Researcher: How can one small protein cover a helical surface where exposed aromatic and aliphatic side chains lie beside both acids and bases? That is the problem posed by this bacterial HEPN AbiU2-like domain-containing protein.

Target: MDELSKRRKWRRWLSLIEAETLRLREEHRLYTDLREHLTGKPEWLSWIDTLYLVGVSLALRRLVDANPRHRTVSLVKLLTEMEAHAECLSRRSVLQQAEAAQRADIHRLFDRIAGEGATMIPPSVIRRWREEFELLAAPFRAWVDHCIAHHDLAADCPPPDKTQVEQIVQWLCSCMEILNLLLRASR

Starting minibinder, 89 residues: MIIIKFLDDDINDDLKPVLEFAVRLLVRRLKDYTGDDSDDEIEVEVYFKDKKLNIRAVYGDYLLSMYSAQDEDNPDVYKAFFKLSKISS

Computed backbone of the complex, before any changes:
């Protein structure tokens, strides 16, 4: 478990997580455009919104999955490992991979998130990112888990709304920018 | 490949492309959820039964059955219900 091996694994995990994030962003953009111009009976529009929300919630359920017995990669698992091994994310270690054009951005990132001149990202900062994501994802996970667990019409959990979708997609995009700088020295 | 069959003539033609978008998104995510990475053709049926929108598909070892229903107490609210069953194990 040397530092380089952990960072290579994390970059592979980041590729999968970013692919899902980009799909969610594009799906949100396309759905919003389609839905904005759609007219019809309220029940039809509600059914379409529901189908979209289930799909989004399943993706977020996968990204928030912390279960170590599941072989799937998730954002929560990535952030949990990064918190445990924050020494692999020292300012020096990240800069060693960076092109000259990215060094200023990396310095600004470290100063913003860890404090001016900090040599590493405090594990508590990474833990805060994970906790923020879990909080944002909780309504989606709770709703879709209720839908799966109840095979009948008795589900009582309220669906997430469109503002919550926009919020978590934006949060994910911002998180990907940070992780790309830290793990790939790129934007 | 996902093929969407609208079995009910009542579905407005203007709504079909948006329904197809949402169904393709849902089925893709359900395949991920169940771990199905096959390229097999999936036929998805969309229809009304008892004034409820139903979606039915079989892929791999799974049967998806989904419907949505209007809340009896609040007609502006729709609840989604789905069942994902493993076919014979």
């Amino acid at each position: 478990m040397d530092e380089l091996s952990k960072r290579r694994k994390w970059r592979r995990w980041l590729s999968l997580i970013e692919a899902e994030t980009l799909r969610l962003r594009e799906e949100h953009r396309l759905y919003t455009d389609l839905r904005e111009h759609l007219t019809g009976k309220p029940e039809w529009l509600s059914w379409i919104d529901t189908l979209y929300l289930v799909g989004v919630s399943l993706a977020l359920r996968r990204l928030v999955d912390a279960n170590p017995r599941h072989r799937t990669v998730s954002l929560v698992k990535l952030l949990t490992e990064m918190e445990a091994h924050a020494e692999c994310l020292s300012r020096r270690s990240v800069l060693q991979q960076a092109e000259a054009a990215q060094r200023a951005d990396i310095h600004r990132l470290f100063d913003r998130i860890a404090g001016e001149g900090a040599t590493m990202i405090p594990p508590s900062v990474i833990r805060r990112w994970r906790e923020e994501f879990e909080l944002l994802a909780a309504p989606f996970r709770a709703w879709v888990d209720h839908c799966i667990a109840h095979h009948d019409l008795a589900a009582d959990c309220p669906p997430p709304d469109k503002t919550q979708v926009e919020q978590i997609v934006q949060w994910l995009c911002s998180c990907m920018e940070i992780l790309n700088l830290l793990l790939r020295a790129s934007r | 490949m996902i093929i969407i069959k609208f079995l009910d003539d009542d579905i407005n033609d203007d709504l079909k492309p948006v329904l197809e978008f949402a169904v393709r998104l849902l089925v893709r995510r359900l395949k991920d959820y169940t771990g199905d990475d096959s390229d097999d053709e999936i036929e998805v049926e969309v229809y009304f039964k008892d004034k409820k929108l139903n979606i039915r598909a079989v892929y791999g070892d799974y049967l998806l059955s989904m419907y949505s229903a209007q809340d009896e107490d609040n007609p502006d609210v729709y609840k989604a219900f789905f069942k994902l069953s493993k076919i014979s194990s």

Modeller: The binder meets it with its first helix and several strands. All structures and binding effects here are computed predictions, not experimental results.

Researcher: Take p.Arg28Gln with p.Leu30Glu, in the binder's helix. Arg28 forms a salt bridge with target Glu27, and Leu30 rests on target Leu58.

Modeller: This candidate ranks far lower and has no reliable pose. Removing a charge pair and putting an acid against leucine could both hurt.

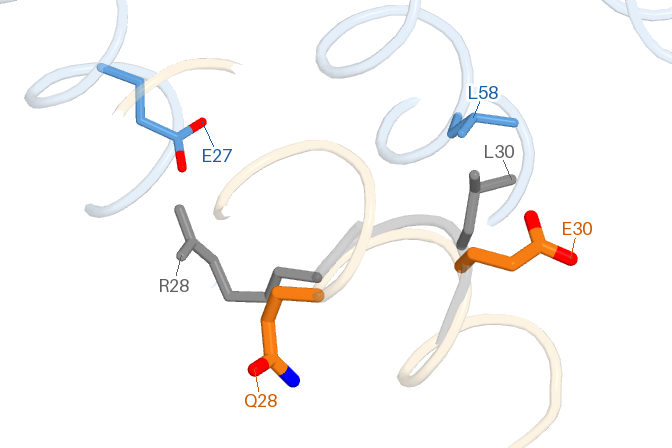
Edits p.Arg28Gln and p.Leu30Glu near target Glu27 and Leu58, with old side chains gray, new ones orange and target residues blue. These views use one predicted model apiece and draw its polar contacts as dashes; some don't hold up in repeat predictions, and the text doesn't count them.

Researcher: What about p.Arg29Tyr with p.Phe81Lys? Helix residue Arg29 pairs with target Glu20 and Glu27 and lies against Gly55, Leu58 and Ala59. Strand residue Phe81 touches target Ala154.

Modeller: The predicted effect is strongly negative, with no dependable placement. Tyrosine cannot replace arginine's salt bridges, which may matter, though Lys81 could contribute.

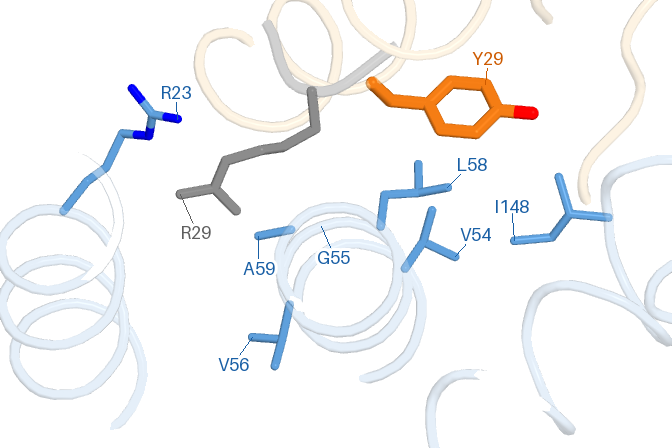
Edit p.Arg29Tyr with target Arg23, Gly55, Leu58 and Ala59.

Researcher: And p.Leu25Lys with p.Phe82Leu? Leu25, in the helix, contacts target Glu27, Tyr52 and Gly55. Phe82, on the last strand, covers target Val54 and Ile148.

Modeller: It is expected to be a weaker binder. Leu82 keeps those partners. Lys25 pairs with Glu27 but approaches target Arg23, and the helix loses packing on target Leu38 and Ile48. Repulsion and poorer packing may outweigh the new bridge.

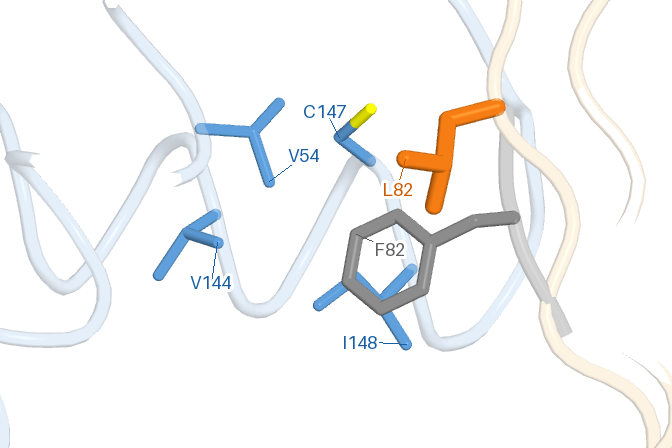
Edit p.Phe82Leu beside target Val54 and Ile148.

Researcher: How does p.Ile55Met fare? On the third strand, Ile55 sits against target Leu51.

Modeller: The modelled interface improves, making this the current lead. Met55 reaches target Trp47 instead, while binder Ser68 loses its hydrogen bond there. A flexible side chain may fit the indole better, although the contacts alone do not explain the gain.

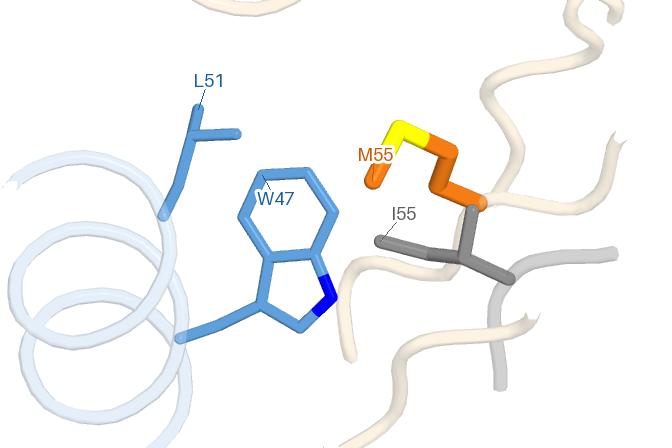
Edit p.Ile55Met with target Trp47 and Leu51.

Researcher: Consider p.Leu26Phe with p.Phe82Arg. Helix residue Leu26 meets target Leu51 and Val54; Phe82 meets Val54 and Ile148.

Modeller: That candidate is far inferior by the score, and its pose is uncertain. Extra bulk and a new charge on the same nonpolar patch are both plausible causes.

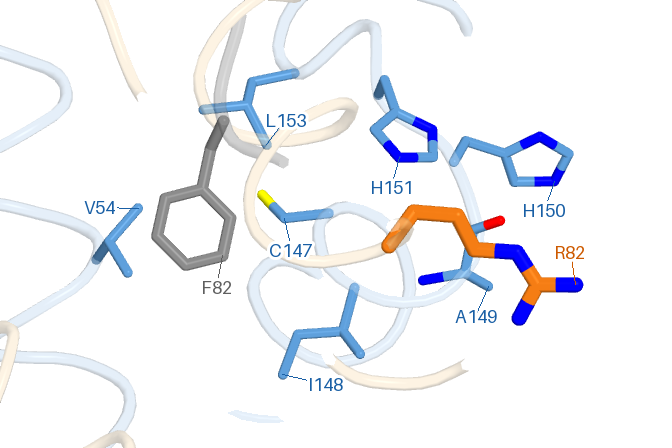
Edit p.Phe82Arg, overlaid on the earlier pose, near target Val54 and Ile148.

Researcher: What does p.Leu53Phe do? Leu53, on the third strand, nestles against target Trp44, Trp47 and Ile48, with a backbone hydrogen bond to Trp47.

Modeller: The modelled interface deteriorates sharply. Phe53 touches both tryptophans and target Glu43, but loses Ile48 and the hydrogen bond, and binder Phe48 leaves Trp44. The ring is probably too bulky here.

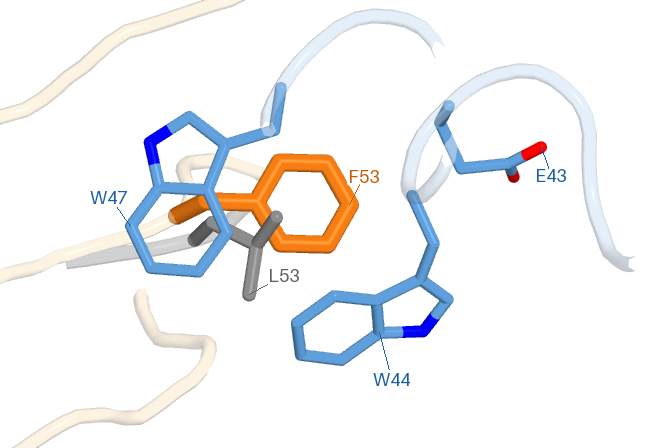
Edit p.Leu53Phe near target Glu43, Trp44 and Trp47, with the old binder overlaid on the new pose.

Researcher: Suppose we combine p.Arg29Tyr, p.Asp32Val, p.Met66Ala and p.Phe82Ile. Arg29 bridges the target glutamates, and nearby Asp32 pairs with target Arg62. On the strands, Met66 touches target Trp47, Thr50 and Leu51, and Phe82 touches Val54 and Ile148.

Modeller: It ranks much lower, without a trustworthy pose. Lost salt bridges are a likely cause, but no edit can be singled out.

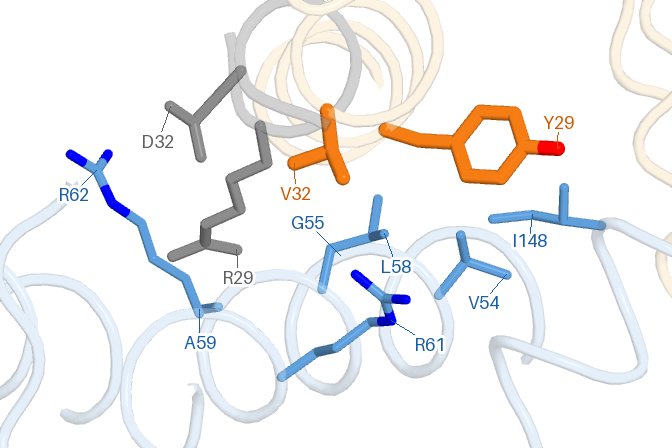
Edits p.Arg29Tyr and p.Asp32Val, overlaid on the earlier pose, near target Leu58, Arg61 and Arg62.

Researcher: And p.Tyr78Asp with p.Lys79Met, on the last strand? Tyr78 lies on target Pro42 and Glu43, with a backbone hydrogen bond to Ser46. Lys79 only grazes target Ser46 and Ala154.

Modeller: A much weaker binder is expected. Met79 remains peripheral, while Asp78 gives up the ring's packing and sits near Glu43, suggesting repulsion between acids.

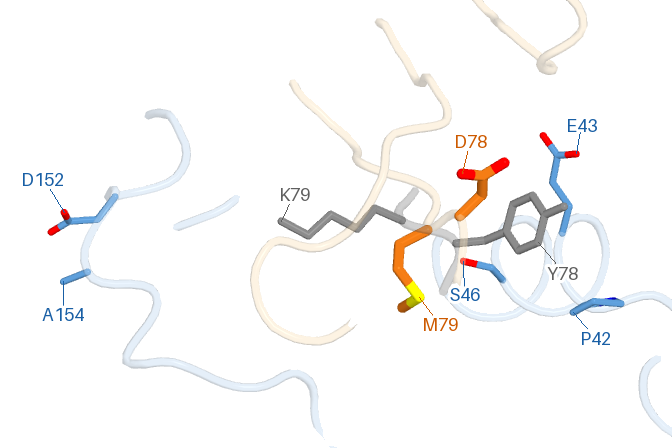
Edits p.Tyr78Asp and p.Lys79Met near target Pro42, Glu43 and Ser46.

Researcher: On that strand, what of p.Ala80Val with p.Phe82Ile? Ala80 touches target Thr50 and makes a backbone hydrogen bond to Ser46; Phe82 still covers Val54 and Ile148.

Modeller: The predicted effect is positive, and both edits join Met55 in the current lead. Val80 contacts Ser46, Thr50 and target Trp47, while Ile82 retains only Val54. Valine may fill spare room, and both β-branched residues suit strands, but their contributions cannot be separated.

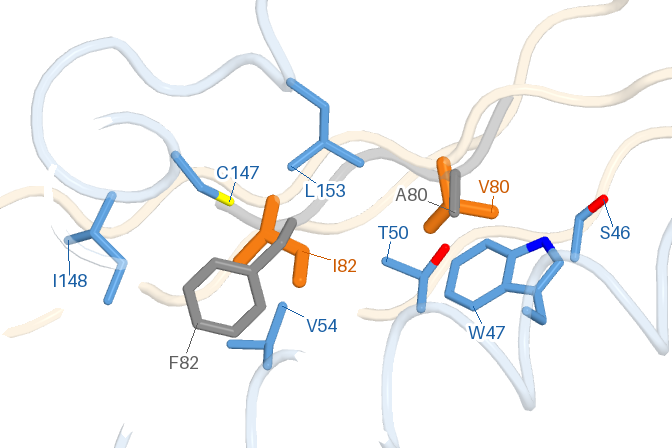
Edits p.Ala80Val and p.Phe82Ile with target Ser46, Trp47, Thr50 and Val54.

Researcher: How about p.Val23Ala with p.Met55Trp? Helix residue Val23 brushes target Leu51, and Met55 rests on Trp47.

Modeller: This ranks well below the current lead. Ala23 has no lasting target contact. Trp55 reaches Trp47 and Leu51, yet binder Ile11 and Leu15 lose contacts with target Trp44 and Lys41, respectively. The large ring may displace its surroundings, or the smaller Ala23 may loosen the fold.

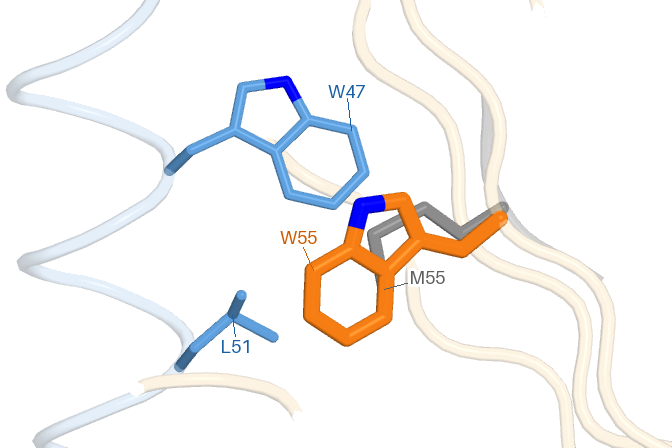
Edit p.Met55Trp beside target Trp47 and Leu51.

Researcher: Take p.Phe21Tyr, p.Tyr33Glu, p.Phe81Trp and p.Ile82Val together. In the helix, Phe21 contacts target Glu27, Leu30, Tyr31 and Leu34, and Tyr33 contacts target Leu58, Arg61 and Ile148. Phe81 skims target Leu153, and Ile82 meets Val54.

Modeller: By the score, it is markedly inferior. Tyr21 keeps only target Leu30 and Leu34, Glu33 loses Ile148, and Val82 makes only glancing contact. Glu33's new salt bridge with Arg61 and Trp81's packing on Leu153 apparently cannot compensate.

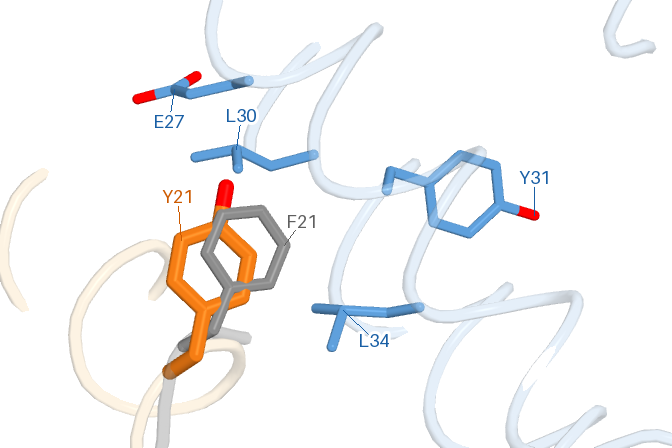
Edit p.Phe21Tyr among target Glu27, Leu30, Tyr31 and Leu34.

Researcher: What if p.Arg29Tyr accompanies p.Tyr33Glu? Arg29 holds target Glu20 and Glu27, while Tyr33 spreads over Leu58, Arg61 and Ile148.

Modeller: The modelled interface deteriorates greatly. Tyr29 lies on target Val54 and Leu58, leaving the glutamates without its charge. Glu33 pairs with Arg61 but gives up the ring's packing, probably a poor exchange.

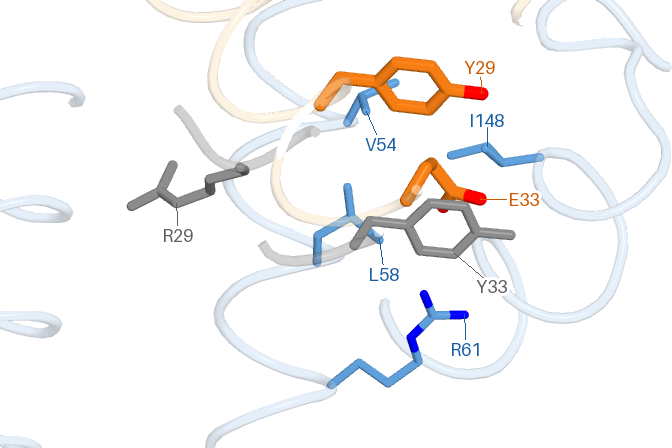
Edits p.Arg29Tyr and p.Tyr33Glu near target Val54, Leu58 and Arg61, with the old binder overlaid on the new pose.

Researcher: And p.Leu30Ala with p.Tyr33Met? Both original helix residues cover target Leu58, with Tyr33 also reaching Arg61 and Ile148.

Modeller: The predicted effect is heavily negative, and no convincing pose emerges. Shrinking both side chains may leave Leu58 poorly covered.

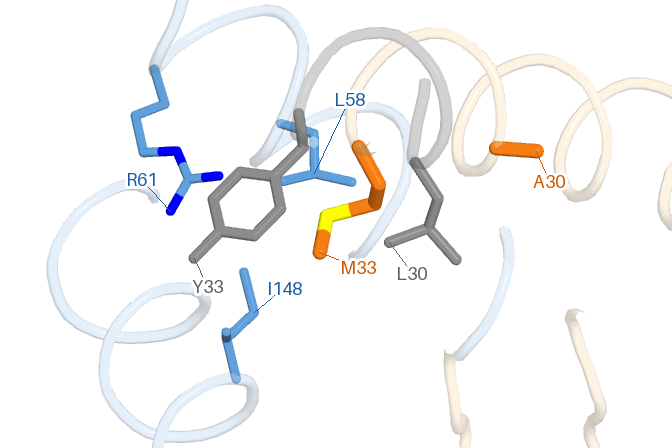
Edits p.Leu30Ala and p.Tyr33Met near target Leu58, Arg61 and Ile148.

Researcher: How does p.Arg29Tyr behave with p.Ser68His? Arg29 has its glutamate partners, and Ser68, on the fourth strand, hydrogen-bonds to target Glu43 and Trp47.

Modeller: It ranks far lower, with the placement unresolved. Histidine may crowd serine's site. Every Tyr29 candidate so far falls steeply, which implicates the lost arginine, though that edit never appears alone.

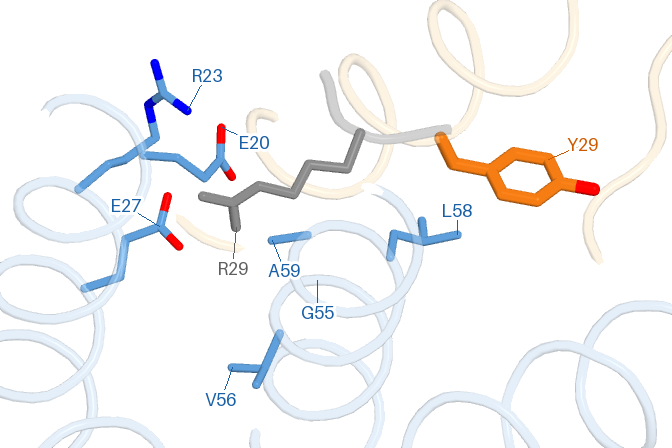
Edit p.Arg29Tyr near target Glu20, Arg23, Glu27 and Leu58.

Researcher: What about p.Val18Ala, p.Leu19Ile, p.Leu25Asn and p.Met66Ala? Along the helix, Val18 touches target Leu34 and Ile48, Leu19 touches Trp44, and Leu25 touches Glu27, Tyr52 and Gly55. Met66 lies on target Trp47 and Leu51.

Modeller: This is expected to be a stronger binder and becomes the current lead. Ala18 and Asn25 make only light contact, while Ile19 moves onto Trp47 and Ile48. Ala66 keeps its partners and adds a backbone hydrogen bond to Trp47. Binder Phe21 and Ala22 now reach Tyr52, so smaller side chains may let the helix settle closer, though no single edit earns the credit.

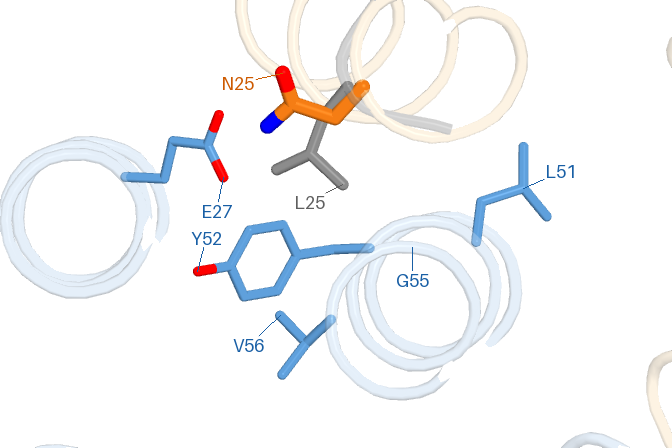
Edit p.Leu25Asn near target Glu27, Tyr52 and Gly55.

Researcher: Which design is best overall?

Modeller: That last candidate, which ranks far above the start and has a confidently predicted interface. It carries p.Val18Ala, p.Leu19Ile, p.Leu25Asn, p.Ile55Met, p.Met66Ala, p.Ala80Val and p.Phe82Ile.

Final sequence: MIIIKFLDDDINDDLKPAIEFAVRNLVRRLKDYTGDDSDDEIEVEVYFKDKKLNMRAVYGDYLLSAYSAQDEDNPDVYKVFIKLSKISS

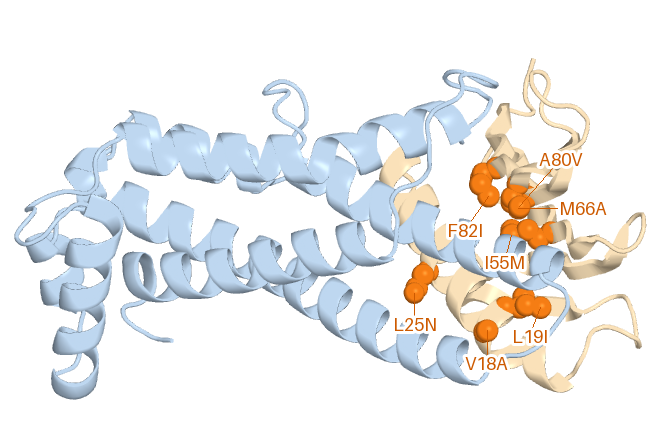
The final complex, with the target pale blue, the binder pale orange and side chains differing from the start as orange spheres.

Researcher: So what does this target want from a binder?

Modeller: The predictions favor moderately sized nonpolar side chains over target Trp44, Trp47, Ile48, Leu51 and Val54, supplied by binder Leu15, Ile19, Leu26, Leu53, Met55, Val80 and Ile82. They favor binder Phe21 against target Tyr31 and Leu34, and binder Leu30 and Tyr33 over Leu58. Binder Arg28 and Arg29 should face the target glutamates, and Asp32 should face Arg62. Smaller residues are accommodated together at binder positions 18, 25 and 66.

They disfavor phenylalanine at binder position 53. With less certainty, because the edits come in groups, they also disfavor tryptophan at 55, tyrosine at 29, an acid at 78, and trading nonpolar packing for charge, even when a salt bridge results.